Biochemist: Which surface does this nanobody cover? Its target is a lipoprotein SmpA/OmlA domain-containing protein from Eubacteriales.

Target: MSWIKRHKKLALFLALALIFLGWWWQRSQFTPERWAARPGERHHIVDDLLTQYGGLKGMSQEEVVSLLGPDTDGDQREERLTPGGPEARELLAYPIGSYGLGWGYLFVYLEDGAVTESRIYVD

Starting nanobody: QVQLQESGGGVVGPGGSLRLACAFSGRISDRTAFAWFRQTPGEERDFVAAIYVSSDYTSYGDFVEGRFTITRDNAKNTVNLQMNFLKPEDTADYYCAAIEFRRGGPPYEYWGQGTQVTVSS

Computed backbone of the complex, before any changes:
């Protein structure tokens, strides 16, 4: 009886933890709605996006923007000139939220009209 | 397999309105987005709007600035683009697309033939 009473508080804690983990897991699932509504929170769902859609590999630019919306114009487009020299690969860039002192971005690289690689970059 | 046909293009003065329609046939999965794109000669295709079958959530290109509205009519099997406050810069061929996303590879992509929108200056 004493053992059972001691474990009632543990059982309640574990139940509440499972409820919180279930709620948190639900919110980590990618949907186009969540992606568009909160650009600064995309880091919570970007891994599921890449899992659901095979790293976006083989998608055309039109398919990517139809799923994720228009890419950002800005500082991150200049980064695409670094990995291959001055004529670096075509890319789409999406902010995914802050990482420590900088911003995280999803870079979607295209060659010959198709995605070849997706990479998370921290500025 | 999806077939698409656009209609409703034409010529309009600045500030005018047009309504494009995209009739679709064939099976539509829950992982499908319908989208409008536009293109002028010598330029890349621009994203205009998309609507997701599973939720009717909509997304717009930045240049739209609240002037266009994409809607879906399940009874008529159409996806419509209401375009208001048209500017000369909106002159382009407008294309409807259906994009069926899948887990096991690249999406299936279906396109209409396009409809011309001309906004005279």
């Amino acid at each position: 009886m004493s053992w059972i009473k001691r474990h009632k508080k543990l059982a309640l804690f574990l139940a509440l933890a499972l409820i919180f983990l279930g709620w948190w897991w639900q919110r980590s699932q990618f949907t186009p709605e969540r992606w568009a509504a909160r650009p600064g929170e995309r880091h919570h769902i970007v891994d599921d996006l890449l899992t659901q859609y095979g790293g976006l590999k083989g998608m055309s630019q039109e398919e990517v923007v139809s799923l994720l919306g228009p890419d950002t114009d800005g500082d991150q487009r200049e980064e695409r000139l670094t990995p291959g020299g001055p004529e670096a690969r075509e890319l789409l860039a999406y902010p995914i939220g802050s990482y420590g002192l900088g911003w995280g971005y999803l870079f979607v690289y295209l060659e010959d009209g198709a995605v070849t690689e997706s990479r998370i970059y921290v500025d | 397999q999806v077939q698409l046909q656009e209609s409703g293009g034409g010529v309009v003065g600045p500030g005018g309105s047009l309504r494009l329609a995209c009739a679709f046939s064939g099976r539509i999965s829950d992982r499908t987005a319908f989208a409008w794109f536009r293109q002028t000669p010598g330029e890349e295709r621009d994203f205009v709007a998309a609507i997701y079958v599973s939720s009717d959530y909509t997304s717009y290109g930045d240049f739209v600035e609240g002037r266009f509205t994409i809607t879906r009519d399940n009874a008529k099997n159409t996806v419509n683009l209401q375009m208001n406050f048209l500017k000369p810069e909106d002159t382009a061929d407008y294309y409807c697309a259906a994009i069926e996303f899948r887990r096991g590879g690249p999406p299936y992509e279906y396109w209409g033939q396009g409809t011309q929108v001309t906004v005279s200056s």

Structural biologist: A mostly helical patch, with the target's Glu62, Glu63, Val65, Ser66 and Leu67 flanked by Pro32, Glu33, Ala36, Tyr53 and Met59. Numbering runs sequentially along each chain, without an antibody scheme. All structures and binding effects here come from computation rather than measurement.

Biochemist: What does isoleucine 99 to threonine do in the binder's CDR3? The isoleucine rests against target Glu63.

Structural biologist: The variant is predicted to bind far more weakly than the start. No reliable bound arrangement emerges, perhaps because a smaller, polar side chain covers the helix poorly.

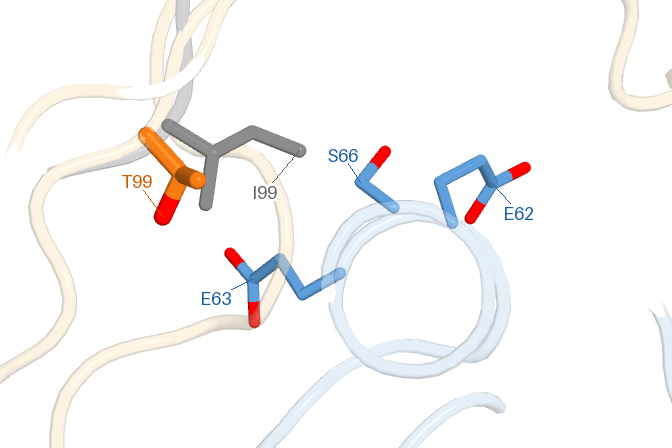
Isoleucine 99 to threonine on the earlier pose, with the old side chain gray, the new orange, and target Glu62, Glu63 and Ser66 blue. Throughout, dashed lines are the polar contacts of just the one model drawn; the description keeps to bonds found in a majority of the models.

Biochemist: What about arginine 31 to tyrosine, tyrosine 52 to histidine and serine 55 to asparagine? In CDR1, Arg31 grazes target Gln52 and Tyr53. In CDR2, Tyr52 contacts target Pro32, Ser66 and Leu67, hydrogen-bonding to the latter two's backbone, while Ser55 hydrogen-bonds to target Glu33.

Structural biologist: This combination is predicted to bind much more weakly, with no clear placement. Disrupted CDR2 hydrogen bonds could contribute, but the three effects cannot be separated.

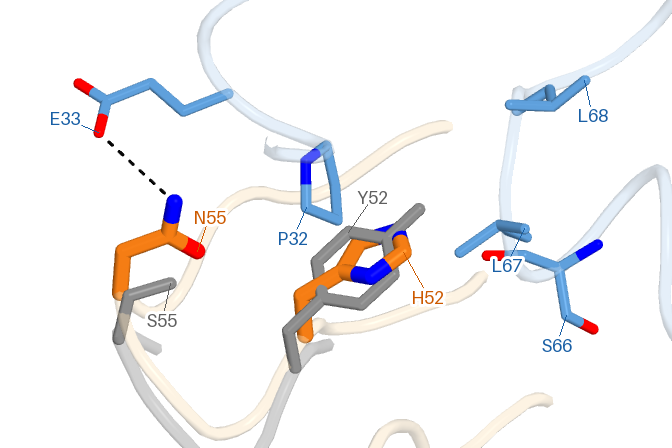
Tyrosine 52 to histidine and serine 55 to asparagine, near target Pro32, Glu33, Ser66 and Leu67.

Biochemist: And tyrosine 57 to phenylalanine with isoleucine 99 to phenylalanine? CDR2's Tyr57 lies against target Glu33 and Ala36, and Ile99 against target Glu63.

Structural biologist: That design is predicted to bind more tightly and becomes the running best. Phe57 adds target Pro32, Phe99 spans target Glu62, Glu63 and Ser66, and binder Ala50 also reaches that serine. Broader packing probably helps, though neither substitution is isolated.

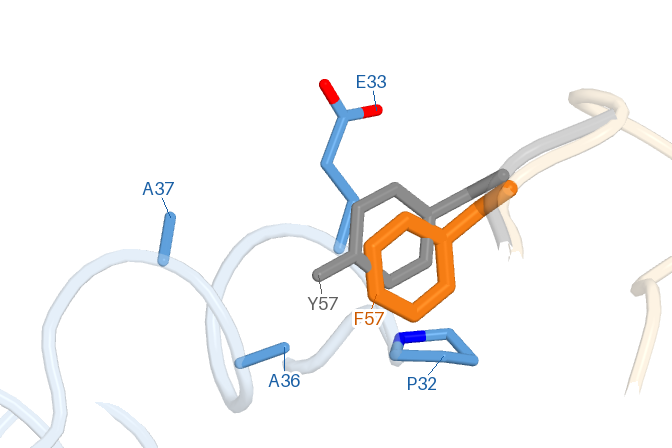
Tyrosine 57 to phenylalanine, beside target Pro32, Glu33 and Ala36.

Biochemist: With those contacts in place, what follows from phenylalanine 57 to tyrosine and phenylalanine 99 to valine?

Structural biologist: The nanobody is predicted to bind far more weakly, and its position becomes uncertain. This amounts to the starting sequence with valine at 99, suggesting that bulk there matters.

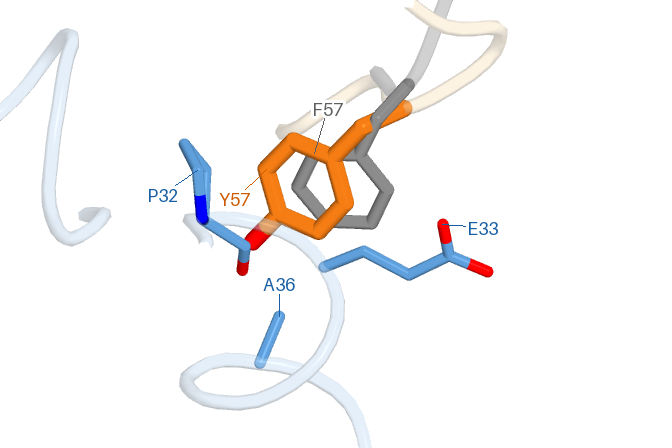
Phenylalanine 57 to tyrosine on the earlier pose, with target Pro32, Glu33 and Ala36.

Biochemist: How about arginine 31 to histidine? In the running best, the arginine leans on target Tyr53.

Structural biologist: With histidine it is predicted to bind more tightly, so the substitution stays. His31 makes no persistent target contact, which leaves the gain unexplained.

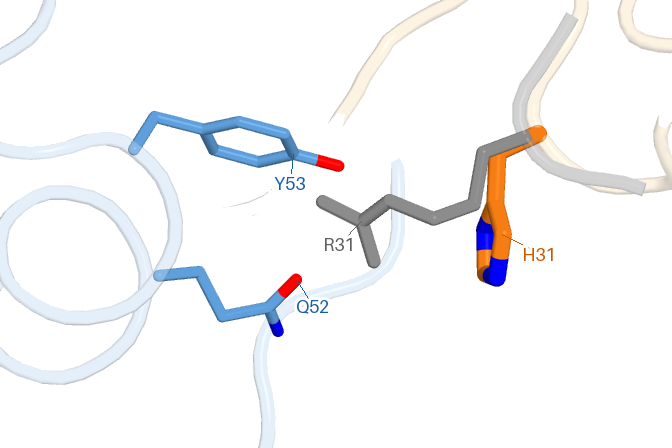
Arginine 31 to histidine, with target Gln52 and Tyr53.

Biochemist: Take alanine 35 to glycine, phenylalanine 57 to aspartate and phenylalanine 101 to methionine. CDR1's Ala35 brushes target Ser66, Phe57 covers target Pro32, Glu33 and Ala36, and CDR3's Phe101 meets target Tyr53, Met59, Glu63 and Leu67.

Structural biologist: The result is predicted to bind much more weakly, without a convincing complex. Losing two rings and bringing an acid near target Glu33 could both hurt.

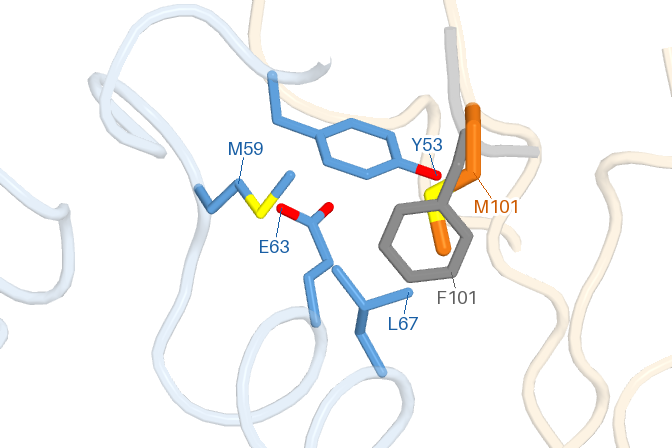
Phenylalanine 101 to methionine on the earlier pose, among target Tyr53, Met59, Glu63 and Leu67.

Biochemist: What of phenylalanine 99 to lysine, where the ring covers target Glu62, Glu63 and Ser66?

Structural biologist: Despite the nearby acids, this variant is predicted to bind far more weakly. It has no dependable placement, so opposite charge apparently cannot replace the ring's packing.

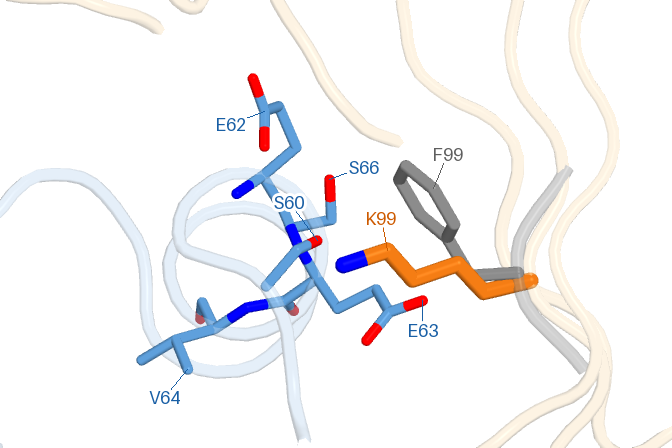
Phenylalanine 99 to lysine on the earlier pose, facing target Glu62, Glu63 and Ser66.

Biochemist: And proline 107 to phenylalanine? This CDR3 proline sits against target Met59 and Glu63.

Structural biologist: It is predicted to bind much more weakly, leaving the interface unresolved. The loop may need proline's rigidity or compact shape.

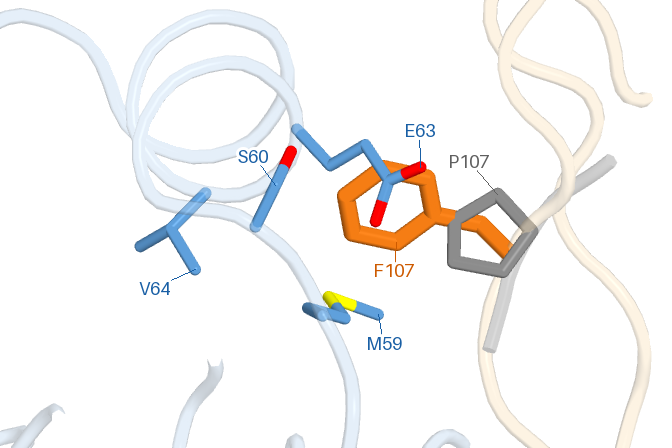
Proline 107 to phenylalanine on the earlier pose, by target Met59 and Glu63.

Biochemist: What does phenylalanine 99 to valine do alone, given the ring's contacts with target Glu62, Glu63 and Ser66?

Structural biologist: The valine version is predicted to bind more weakly. Val99 reaches only target Glu63, while binder Glu109 now touches that residue and approaches the like-charged target Glu62. Reduced coverage of the helix is the likely cost.

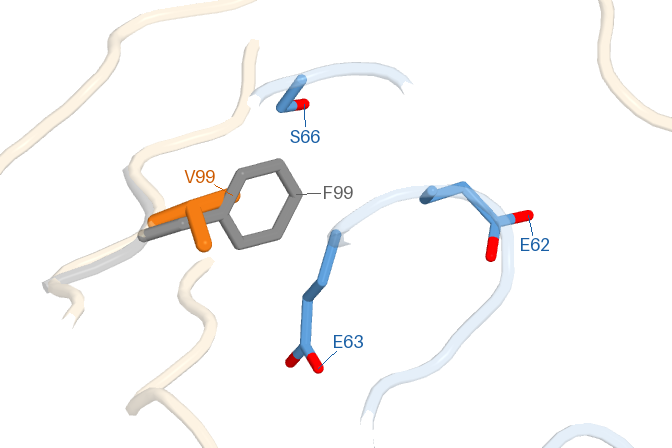
Phenylalanine 99 to valine, opposite target Glu62, Glu63 and Ser66.

Biochemist: And proline 107 to arginine, at the contact with target Met59 and Glu63?

Structural biologist: This design is predicted to bind more weakly. Arg107 keeps target Met59, hydrogen-bonds to target Gly58's backbone and forms a salt bridge with target Glu63. Binder Arg103 also pairs with target Asp48, but binder Pro106 loses Gly58. The new polar contacts may not repay the loss of proline's shape.

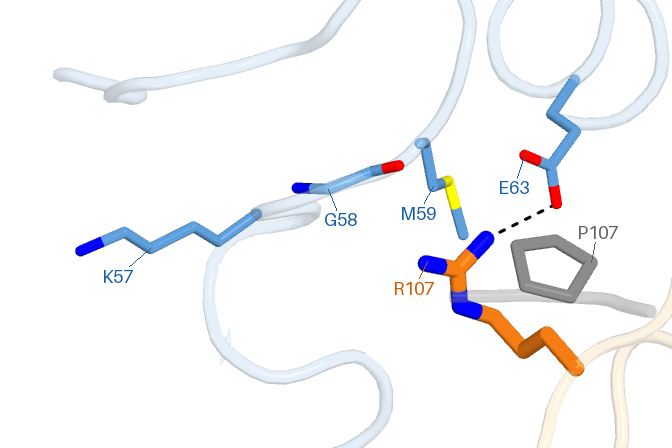
Proline 107 to arginine, alongside target Gly58, Met59 and Glu63.

Biochemist: What happens with arginine 103 to leucine? That CDR3 arginine skims target Gln52.

Structural biologist: The nanobody is predicted to bind far more weakly and cannot be placed reliably. So slight a contact does not explain the loss.

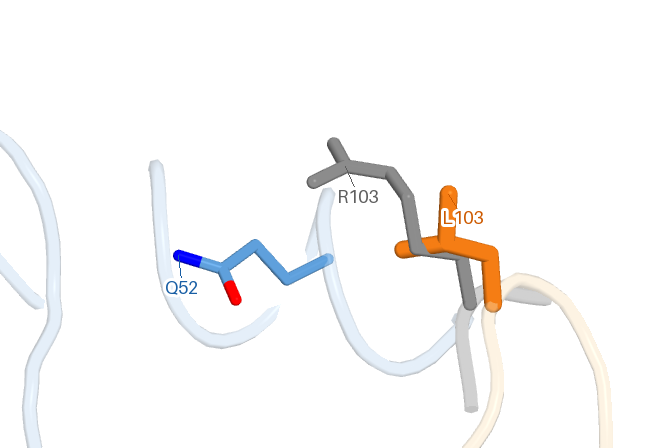
Arginine 103 to leucine, with target Gln52.

Biochemist: How does glutamate 109 to aspartate fare? This CDR3 acid lies near target Glu63.

Structural biologist: It is predicted to bind more tightly, giving a new running best. Asp109 remains near the same negative charge. A shorter side chain might ease repulsion, but the contacts do not establish that.

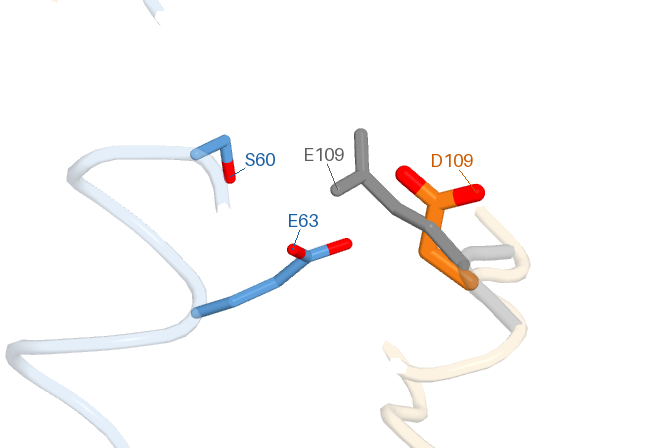
Glutamate 109 to aspartate, near target Ser60 and Glu63.

Biochemist: Consider phenylalanine 57 to lysine, phenylalanine 99 to histidine and phenylalanine 101 to valine. These rings cover the target around Pro32, Glu63 and Tyr53, respectively.

Structural biologist: Without them the design is predicted to bind much more weakly, and no trustworthy complex appears. Lost hydrophobic surface is plausible, although each substitution's share is unknown.

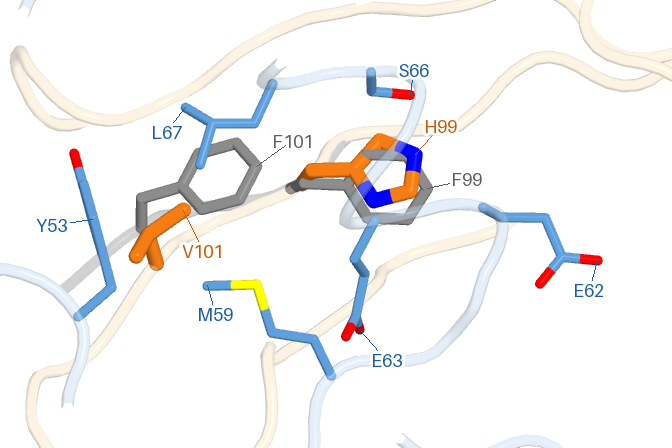
Phenylalanine 101 to valine and phenylalanine 99 to histidine on the earlier pose, with target Tyr53, Met59, Glu63 and Ser66.

Biochemist: And tyrosine 52 to aspartate with phenylalanine 99 to serine? Tyr52 touches target Pro32 and Leu67, and Phe99 target Glu62, Glu63 and Ser66.

Structural biologist: That variant is predicted to bind far more weakly, with no settled orientation. Small polar groups presumably cannot fill the space of two rings.

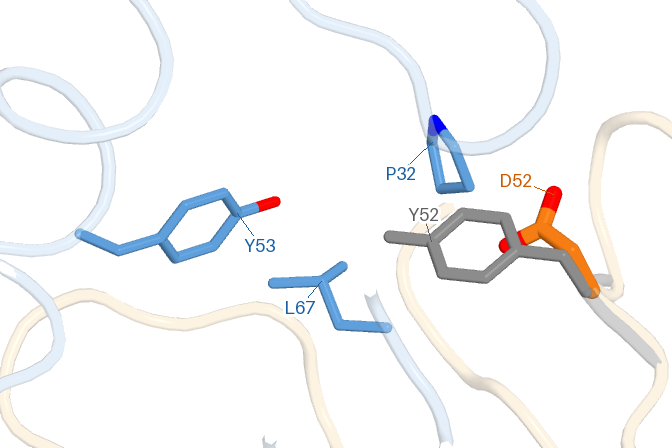
Tyrosine 52 to aspartate on the earlier pose, beside target Pro32 and Leu67.

Biochemist: What about alanine 35 to arginine, where the alanine lightly touches target Ser66?

Structural biologist: With arginine it is predicted to bind much more weakly. The arrangement is uncertain, but a long, charged side chain probably crowds the helix.

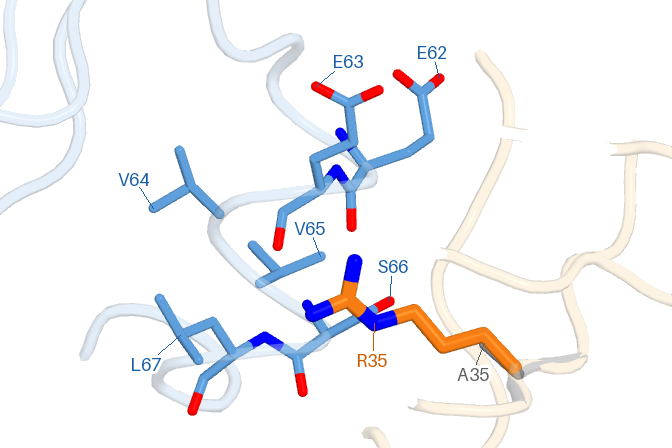
Alanine 35 to arginine on the earlier pose, facing target Glu62 through Leu67.

Biochemist: And proline 106 to valine? This CDR3 proline contacts target Gly58 and Met59.

Structural biologist: Predicted binding is about the same, so the running best stands. Val106 keeps only Gly58, and binder Asp109 gains contact with target Glu63. This proline seems less important than its neighbor.

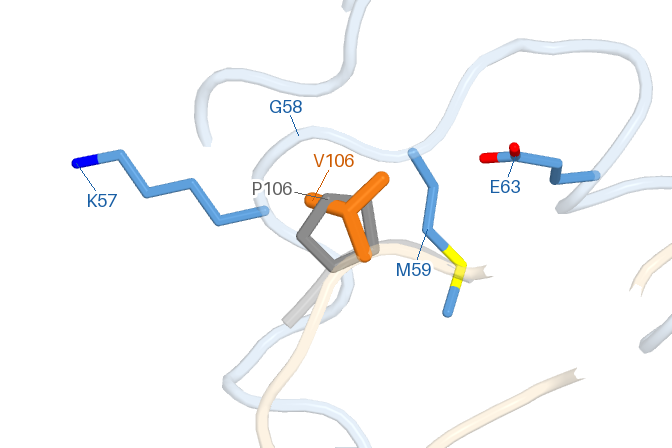
Proline 106 to valine, by target Gly58 and Met59.

Biochemist: What comes of phenylalanine 99 to asparagine, again over target Glu62, Glu63 and Ser66?

Structural biologist: The design is predicted to bind far more weakly and lacks a well-defined interface. An amide seems another poor replacement for a broad nonpolar face.

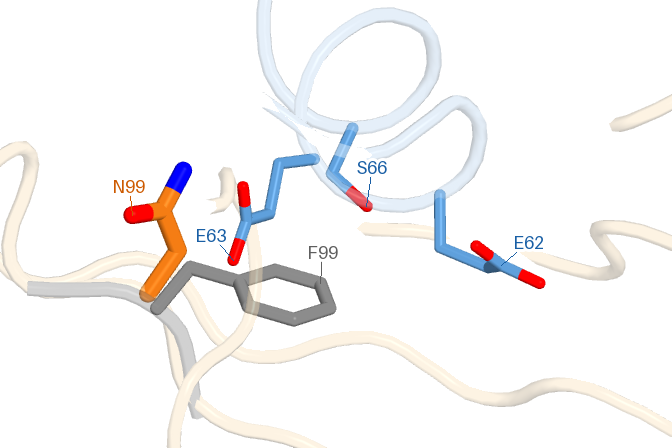
Phenylalanine 99 to asparagine on the earlier pose, with target Glu62, Glu63 and Ser66.

Biochemist: How about the trial combining tyrosine 52 to tryptophan, proline 106 to valine and aspartate 109 to asparagine? Tyr52 meets target Pro32 and Leu67, Pro106 meets target Gly58 and Met59, and Asp109 lies near target Glu63.

Structural biologist: This one is predicted to bind more tightly, and all three are kept. Trp52 retains both partners, Val106 touches target Gly58, and Asn109 hydrogen-bonds to target Glu63, while binder Ala50 loses target Ser66. Valine alone changes little, so the larger ring or the exchange of repulsion for a hydrogen bond may be responsible, but neither is isolated.

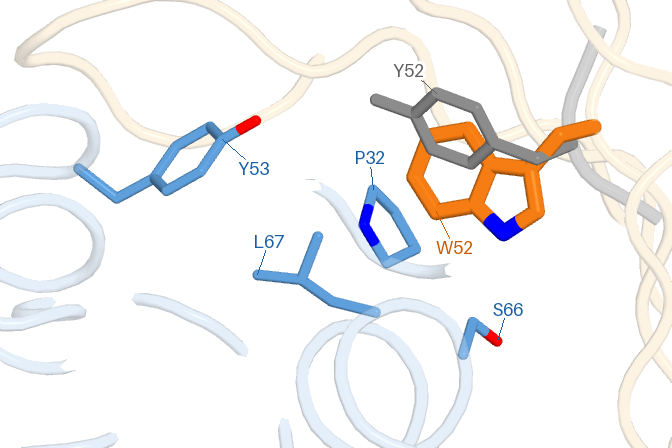
Tyrosine 52 to tryptophan, among target Pro32, Tyr53, Ser66 and Leu67.

Biochemist: Which design is best overall?

Structural biologist: That one, which is predicted to bind far more tightly than the start, with a confidently modelled interface. It carries His31, Trp52, Phe57, Phe99, Val106 and Asn109.

Its sequence: QVQLQESGGGVVGPGGSLRLACAFSGRISDHTAFAWFRQTPGEERDFVAAIWVSSDFTSYGDFVEGRFTITRDNAKNTVNLQMNFLKPEDTADYYCAAFEFRRGGVPYNYWGQGTQVTVSS

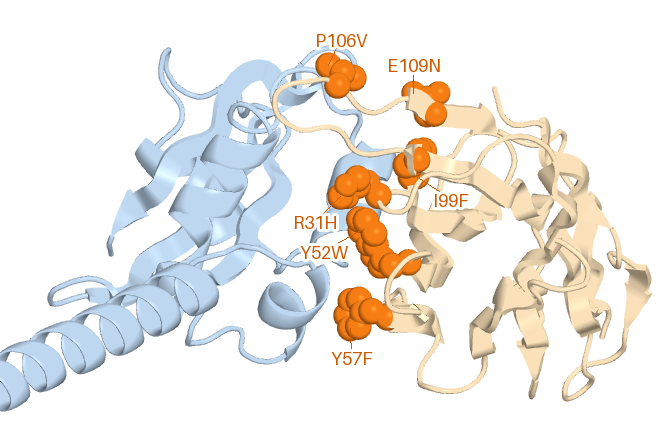
The final complex, with the target pale blue, the binder pale orange and side chains that differ from the start as orange spheres.

Biochemist: So what does this target want from a binder?

Structural biologist: The predictions favor aromatic packing, even beside acidic residues. The clearest case is binder Phe99 across target Glu62, Glu63 and Ser66. Around it, Trp52 covers target Pro32 and Leu67, Phe57 covers target Pro32, Glu33 and Ala36, and Phe101 reaches target Tyr53, Met59 and Leu67, though these three change only in combinations. The binder's unvaried framework rings, Phe37, Phe47 and Trp111, extend the coverage over target Glu62, Val65 and Pro70.

In the binder, the predictions also favor a small residue at 35, proline at 107, probably a neutral hydrogen-bond donor at 109 and, for unclear reasons, histidine at 31 and arginine at 103. Position 106 accepts proline or valine. They disfavor small or polar side chains at 99, and trading a well-fitted residue for a positive charge merely because a target glutamate is close.